# Reshaping a nanobody against a Shewanella DUF4377 protein

The target is a DUF4377 domain-containing protein from Shewanella.

Target sequence: MRLTLFSILAMFILFGCNSDSAEVDDCPIVTEPVIISAVTVKFHDANSQPLNVCDGIVTISRDGYHEVFYGSSYSNCESMYSLSGGYDFTSHNVLVEKAGYEFQEFDNIVPVETKCGYETFELNVFLEEY

Starting nanobody, numbered sequentially along the chain: QVQLVESGGRLVQTGGSLRLSCAASGDTSSIHQLGWFRQAPGKEREFVAAIFWVIGIPYYADSVAGRFTISRDNAKNTVALQMNSLKPEDTAIYYCAAVVLSSGGRATRYWGQGTQVTVSS

The two are predicted to dock like this:
């Protein structure tokens, strides 16, 4: 039985993957699991200037379930301008709150599944002051 | 549903002080923010102060910053507004307001009935 190695190599060549396997032609090689968020919320004021997250609150919800993410939980929140959350890649509703600003809600936030896995949905929020 | 009841509004002199209270009842576990708006005669309702319920961070409108203080009661279902250095332009109906998250994750703002504050010159 001598087909094995050769067959594997042939199949590899048959796919036109002269790119190595490592050739990961379309996708990066993933050697260890990485936990990524379904949504990243980027905070801006009405003039598109970034806002830090120290008093920012993001609520991510679906089907009667929700999680609340507080910028105040980060010791470096004054240098952070986004909060991330959600660990499944289904449709989400997102509530965004910050002291001094009217809250905003976003429906049907659906991260994109690609052939290489999932892409975090980047939600740019432009908050209106009271 | 959340019910909000204000108390403490009355007539005071310019430069005086007043403390308003708001008691929240009902499904209070879903409160995200609790605070105060006001409406003067002939004007639009405007934000005064609020507190983020879980993290306890207060926030103030510029017109009242340094004069008013919002605080949580130890019962955590009551907020108070301490109003110092009152001016005639602070005359308004003061409304307690809550931002409440429903079981479906939707935010709703609830309002109290209001309490009258009158600042005489």

Every structure and binding effect described here is a computed prediction, and nothing has been measured.

## S102M

Problem: Binder S102, in CDR3, has no steady contact with the target. Can a swap to methionine matter there?

Solution: The mutant outperforms the starting design in silico and becomes the incumbent. M102 makes no steady contact either, although binder H32 now packs against target T59. Any benefit is probably indirect, perhaps through the shape of the loop.

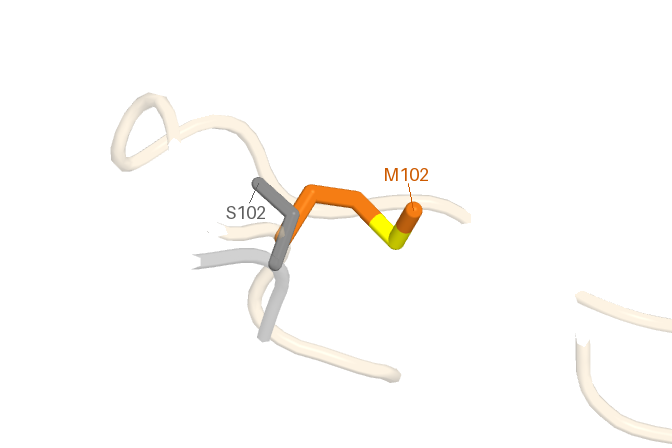
Binder swap S102M, with the old side chain gray and the new one orange; target residues, blue in these close-ups, are too distant to appear here. Dashes in these pictures mark polar contacts in a single prediction; the text counts only contacts that most of the models share.

## H32A

Problem: Binder H32, in CDR1, rests on target T59 and hydrogen-bonds to target E97. What happens with alanine?

Solution: The modelled interaction gets much weaker. A32 only grazes E97. Binder Q33 picks up packing against E97, but in CDR2, binder I55 loses target I57 and binder I57 loses target D55. A methyl group cannot donate a hydrogen bond, which likely leaves the glutamate short of a partner.

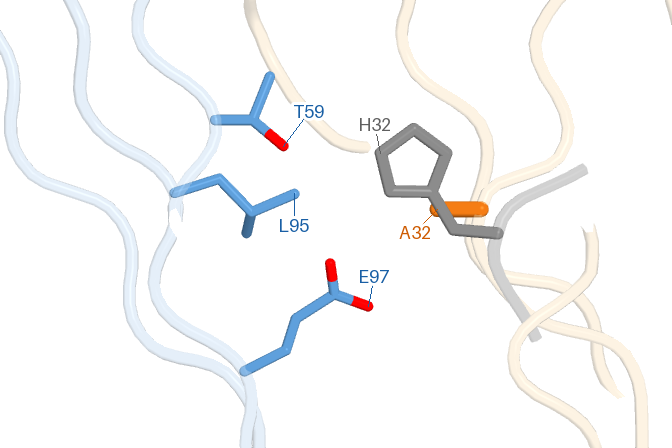
Binder swap H32A beside target T59, L95 and E97.

## V99N

Problem: Binder V99, in CDR3, packs against target F103. How does asparagine, similar in size but polar, fare?

Solution: It is predicted to be very harmful, and the nanobody no longer has a reliable placement on the target. The aromatic ring of F103 probably needs a nonpolar neighbour, since an amide would give up water there for little return.

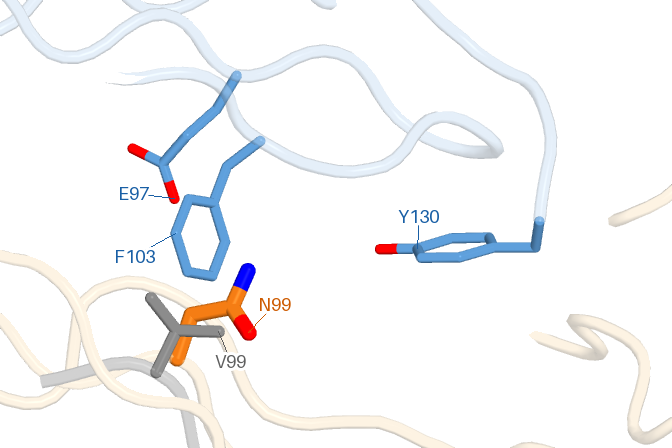
Binder swap V99N near target E97, F103 and Y130.

## Q33V, Y59V and R109M

Problem: Binder Q33 hydrogen-bonds to target E97. Binder Y59, in CDR2, lies against target A99, G100 and Y130. Binder R109, in CDR3, packs on target F103 and hydrogen-bonds to Y130. What if they become valine, valine and methionine?

Solution: By the model, this mutant is far less likely to bind, and its position on the target is uncertain. Hydrogen-bonding groups and an aromatic ring disappear together, so no single swap can be blamed.

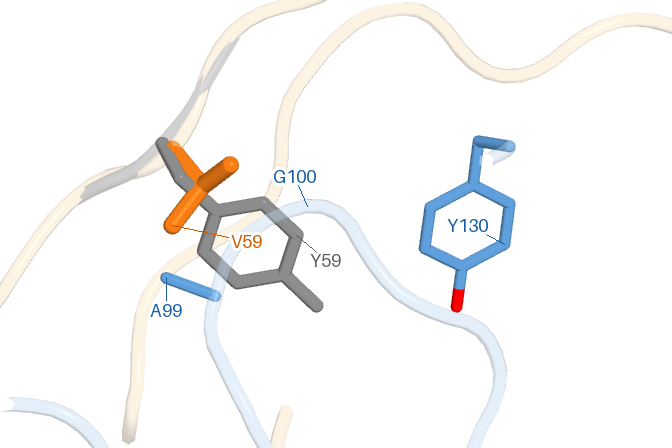
Binder swap Y59V, overlaid on the earlier design's pose, with target A99, G100 and Y130.

## V54Y, Y59V and R109W

Problem: Binder V54, in CDR2, touches target Y70, while binder Y59 and R109 both meet target Y130. Do rings at 54 and 109 work alongside valine at 59?

Solution: The combination underperforms badly in silico, yielding no trustworthy complex. Crowding by the new rings or loss of the old contacts could be responsible. Y59V also appears in the previous mutant, but has not been tested alone.

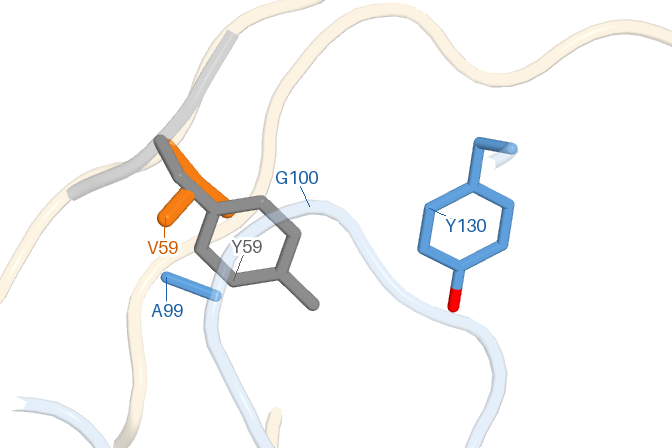
Binder swap Y59V from this mutant, placed on the earlier pose next to target A99, G100 and Y130.

## A107V

Problem: Binder A107, in CDR3, sits against target L95 and F103, and its backbone hydrogen-bonds to target E105. What does the larger valine do?

Solution: The modelled interaction gets weaker. V107 keeps those contacts and adds packing on E105, yet binder I57 loses target D55 and binder L101 loses target T59. The branched side chain may nudge the nanobody out of position, so a local gain costs contacts elsewhere.

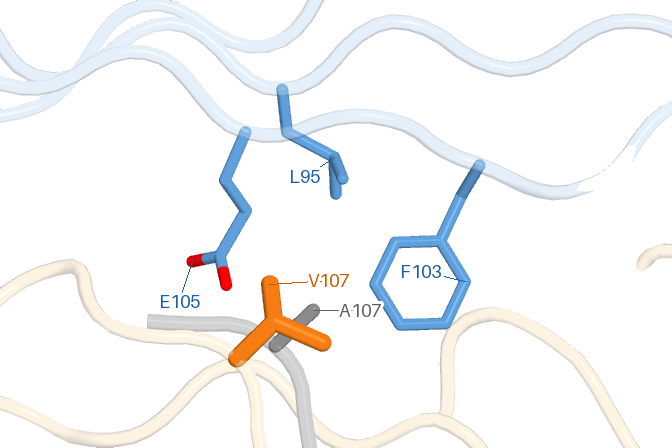
Binder swap A107V among target L95, F103 and E105.

## I55W

Problem: Binder I55 packs against target I57 and Y70. How does this hydrophobic patch respond to tryptophan?

Solution: Binding becomes far less likely, by the model, with no dependable docking arrangement. The broad, rigid indole is presumably too bulky for a space that suits isoleucine.

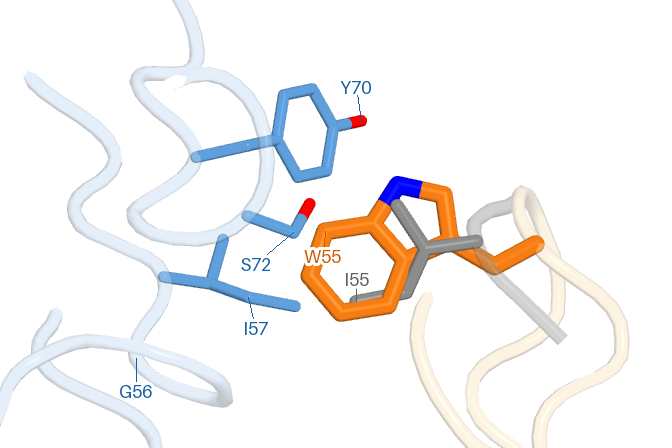
Binder swap I55W with target G56, I57, Y70 and S72.

## L34M, P58A and G104S

Problem: Binder L34 in CDR1 and P58 in CDR2 make no steady target contact, and G104 in CDR3 just brushes target N93. What follows from methionine, alanine and serine, respectively?

Solution: Together the swaps are predicted to be helpful, and all three join M102 in the new incumbent. The backbone of S104 hydrogen-bonds to N93, while M34 and A58 still lack steady contacts. That bond may contribute, as may changes in loop shape or internal packing, but the credit cannot be divided.

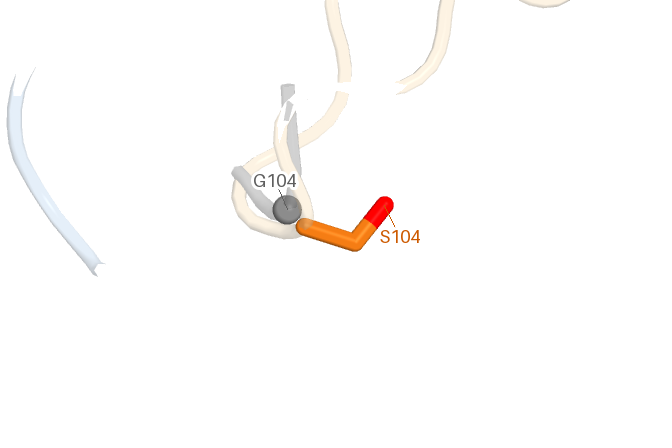
Binder swap G104S, with no target residue near enough to be drawn.

## Y59A

Problem: Binder Y59 still spans target A99, G100 and Y130. What is the effect of trimming it to alanine?

Solution: This mutant underperforms the incumbent in silico. A59 reaches only A99, and a new salt bridge between binder R109 and target E102 does not make up the difference. The ring seems to supply the reach needed to cover G100 and Y130.

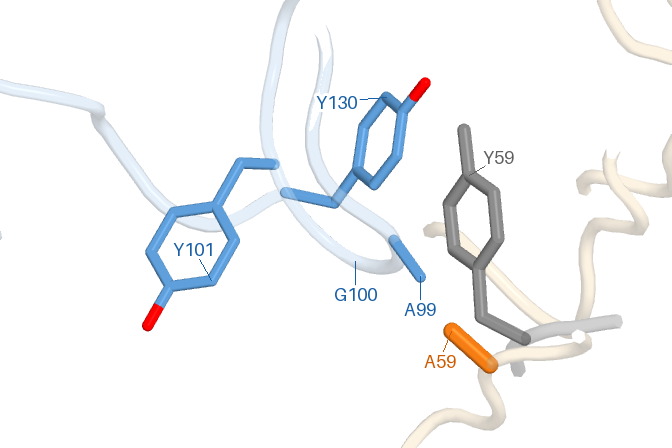
Binder swap Y59A facing target A99, G100, Y101 and Y130.

## H32S

Problem: Binder H32 packs on target T59 and E97 and hydrogen-bonds to the latter. How does serine compare?

Solution: The swap is predicted to be harmless, with no clear gain, so the incumbent keeps H32. S32 preserves the hydrogen bond to E97, although the histidine's packing is gone and binder A107 loses target F103. Set beside the alanine result, this suggests that the hydrogen bond matters more than the ring.

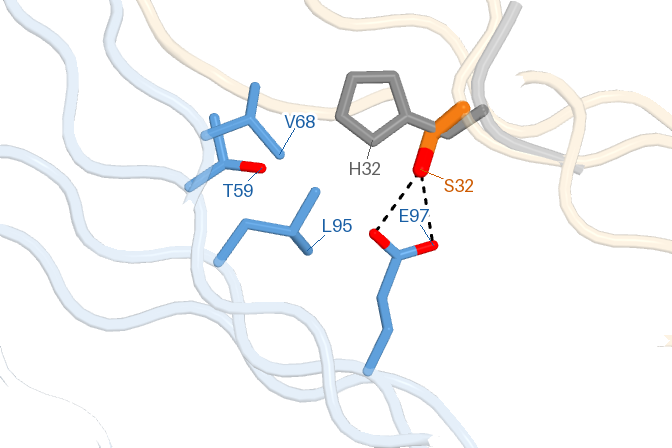
Binder swap H32S near target T59, V68, L95 and E97.

## Y59F

Problem: Binder Y59 meets target A99, G100 and Y130 through packing. Does removing only its hydroxyl change anything?

Solution: The modelled interaction gets stronger, and the F59 mutant takes over as incumbent. Phenylalanine touches the same residues, so the contacts alone do not explain the gain. Plausibly it keeps the coverage that alanine lacks while avoiding the cost of partly burying an unpaired hydroxyl.

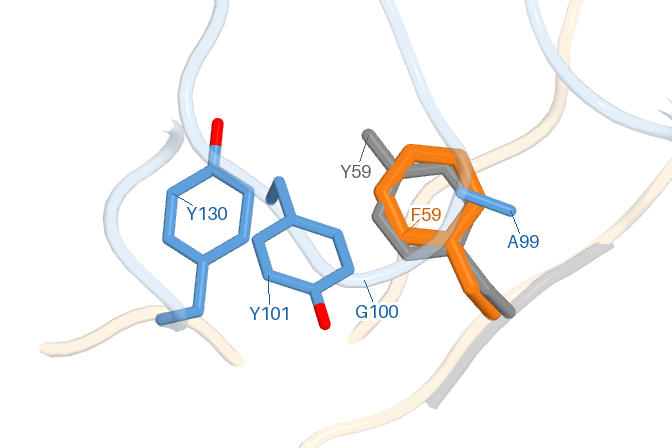
Binder swap Y59F against target A99, G100, Y101 and Y130.

## F59M, S104R and G105L

Problem: Binder F59 covers target A99, G100 and Y130. In the current incumbent, S104 only skims target N93, and G105 lightly touches target S61, N93 and E105. What about methionine at 59, arginine at 104 and leucine at 105?

Solution: The set is predicted to be severely harmful, leaving the binding orientation unresolved. Large side chains may crowd this stretch of CDR3, and the ring at 59 is lost too; these effects cannot be separated.

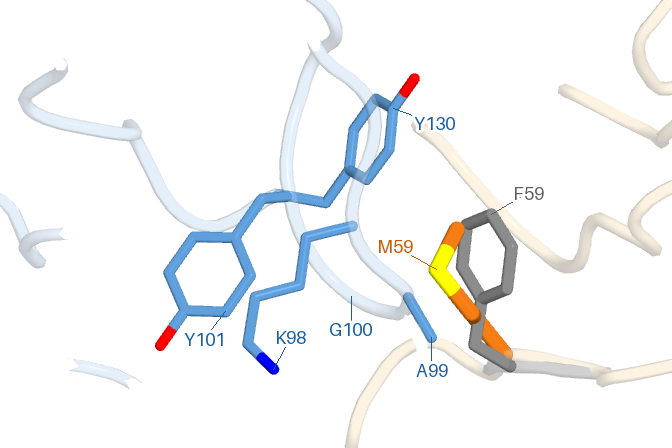
Binder swap F59M, superimposed on the earlier pose, with target K98, A99, G100, Y101 and Y130.

## A107N

Problem: Binder A107 now nestles against target L95, F103 and E105, with its backbone bond to E105 intact. How does asparagine do here?

Solution: It greatly underperforms in silico, and no convincing pose emerges. Asparagine brings both bulk and polarity to the nonpolar L95 and F103. Since valine is also unfavorable, though less so, the site appears to prefer something small and nonpolar.

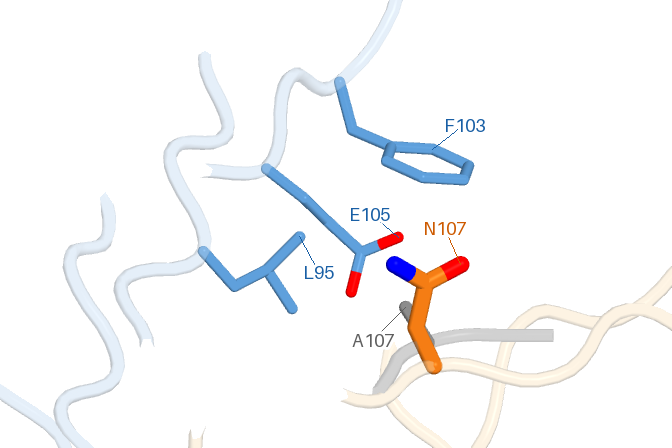
Binder swap A107N, set on the earlier pose, beside target L95, F103 and E105.

## H32R, F59Y and A107P

Problem: Binder H32 engages target T59 and E97, F59 covers target A99, G100 and Y130, and A107 adds a backbone bond to target E105 to its packing. What is the net effect of arginine, tyrosine and proline, respectively?

Solution: The mutant is less likely to bind, by the model. R32 forms a salt bridge with E97 and a hydrogen bond to T59, and Y59 keeps the ring's contacts. P107 packs as alanine does but loses the backbone bond, consistent with proline having no amide hydrogen. Binder V54 also loses target Y70. These losses and the restored hydroxyl may outweigh the salt bridge, but arginine's own effect is unknown.

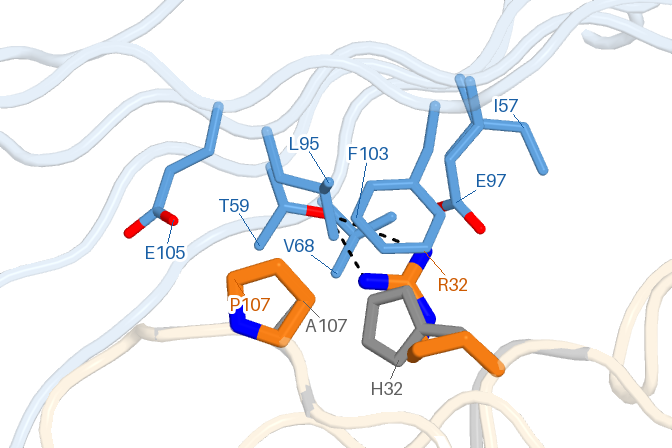
Binder swaps H32R and A107P with target I57, T59, V68, L95, E97, F103 and E105.

## F52L, L101M and R109M

Problem: Binder F52, in CDR2, lies across target I57, E97, K98 and A99. Binder L101 touches target H66, and R109 engages target F103 and Y130. What comes of leucine at 52 and methionine at both other positions?

Solution: The modelled interaction gets far weaker, and the complex cannot be placed with confidence. Losing the broad ring of F52 or the hydrogen bond from R109 could explain it, though no swap is isolated.

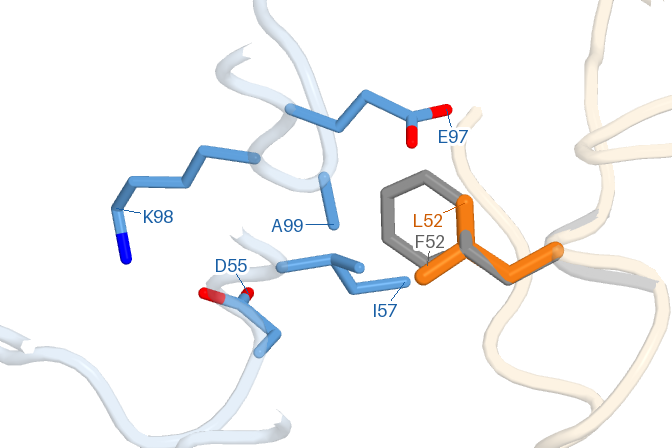
Binder swap F52L, mapped onto the earlier pose, with target D55, I57, E97, K98 and A99.

## The resulting nanobody

The best design overall carries L34M, P58A, Y59F, S102M and G104S. It far outperforms the starting nanobody in silico, with a confidently predicted interface.

Final sequence: QVQLVESGGRLVQTGGSLRLSCAASGDTSSIHQMGWFRQAPGKEREFVAAIFWVIGIAFYADSVAGRFTISRDNAKNTVALQMNSLKPEDTAIYYCAAVVLMSSGRATRYWGQGTQVTVSS

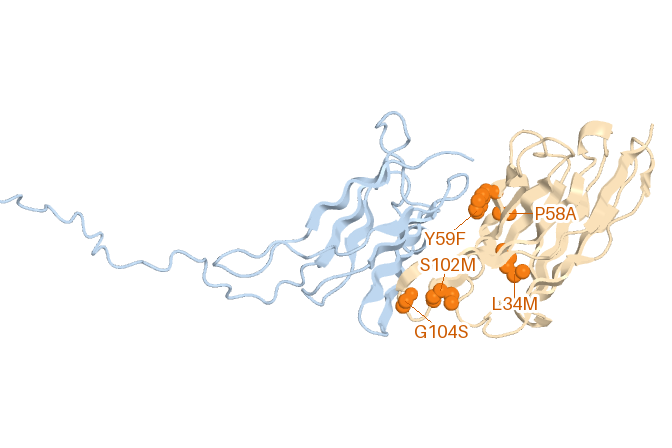
The whole final complex, with the target pale blue, the binder pale orange and side chains that differ from the start as orange spheres.

## What this target wants

The predictions favor a hydrogen-bond donor at binder position 32, histidine or serine, facing target E97, which binder Q33 also bonds to. Around target F103, they favor nonpolar valine at binder 99 and small alanine at 107, with its backbone bonded to target E105. Binder 59 does best as phenylalanine over target A99, G100 and Y130, and binder 55 prefers isoleucine to tryptophan against target I57 and Y70.

Binder F52, V54, L101 and R109 also carry the modelled interface and seem worth keeping, though they are changed only in combinations. The framework contacts of binder F37 and F47 with target Y130, the packing of binder I57 on target D55, and the salt bridge from binder R106 to target D107 persist but are untested.

The predictions argue against asparagine beside target F103, extra bulk at binder 55 or 107, and alanine at 32 or 59. They favor preserving the existing fit while making modest swaps in and around it, even at positions with no steady target contact.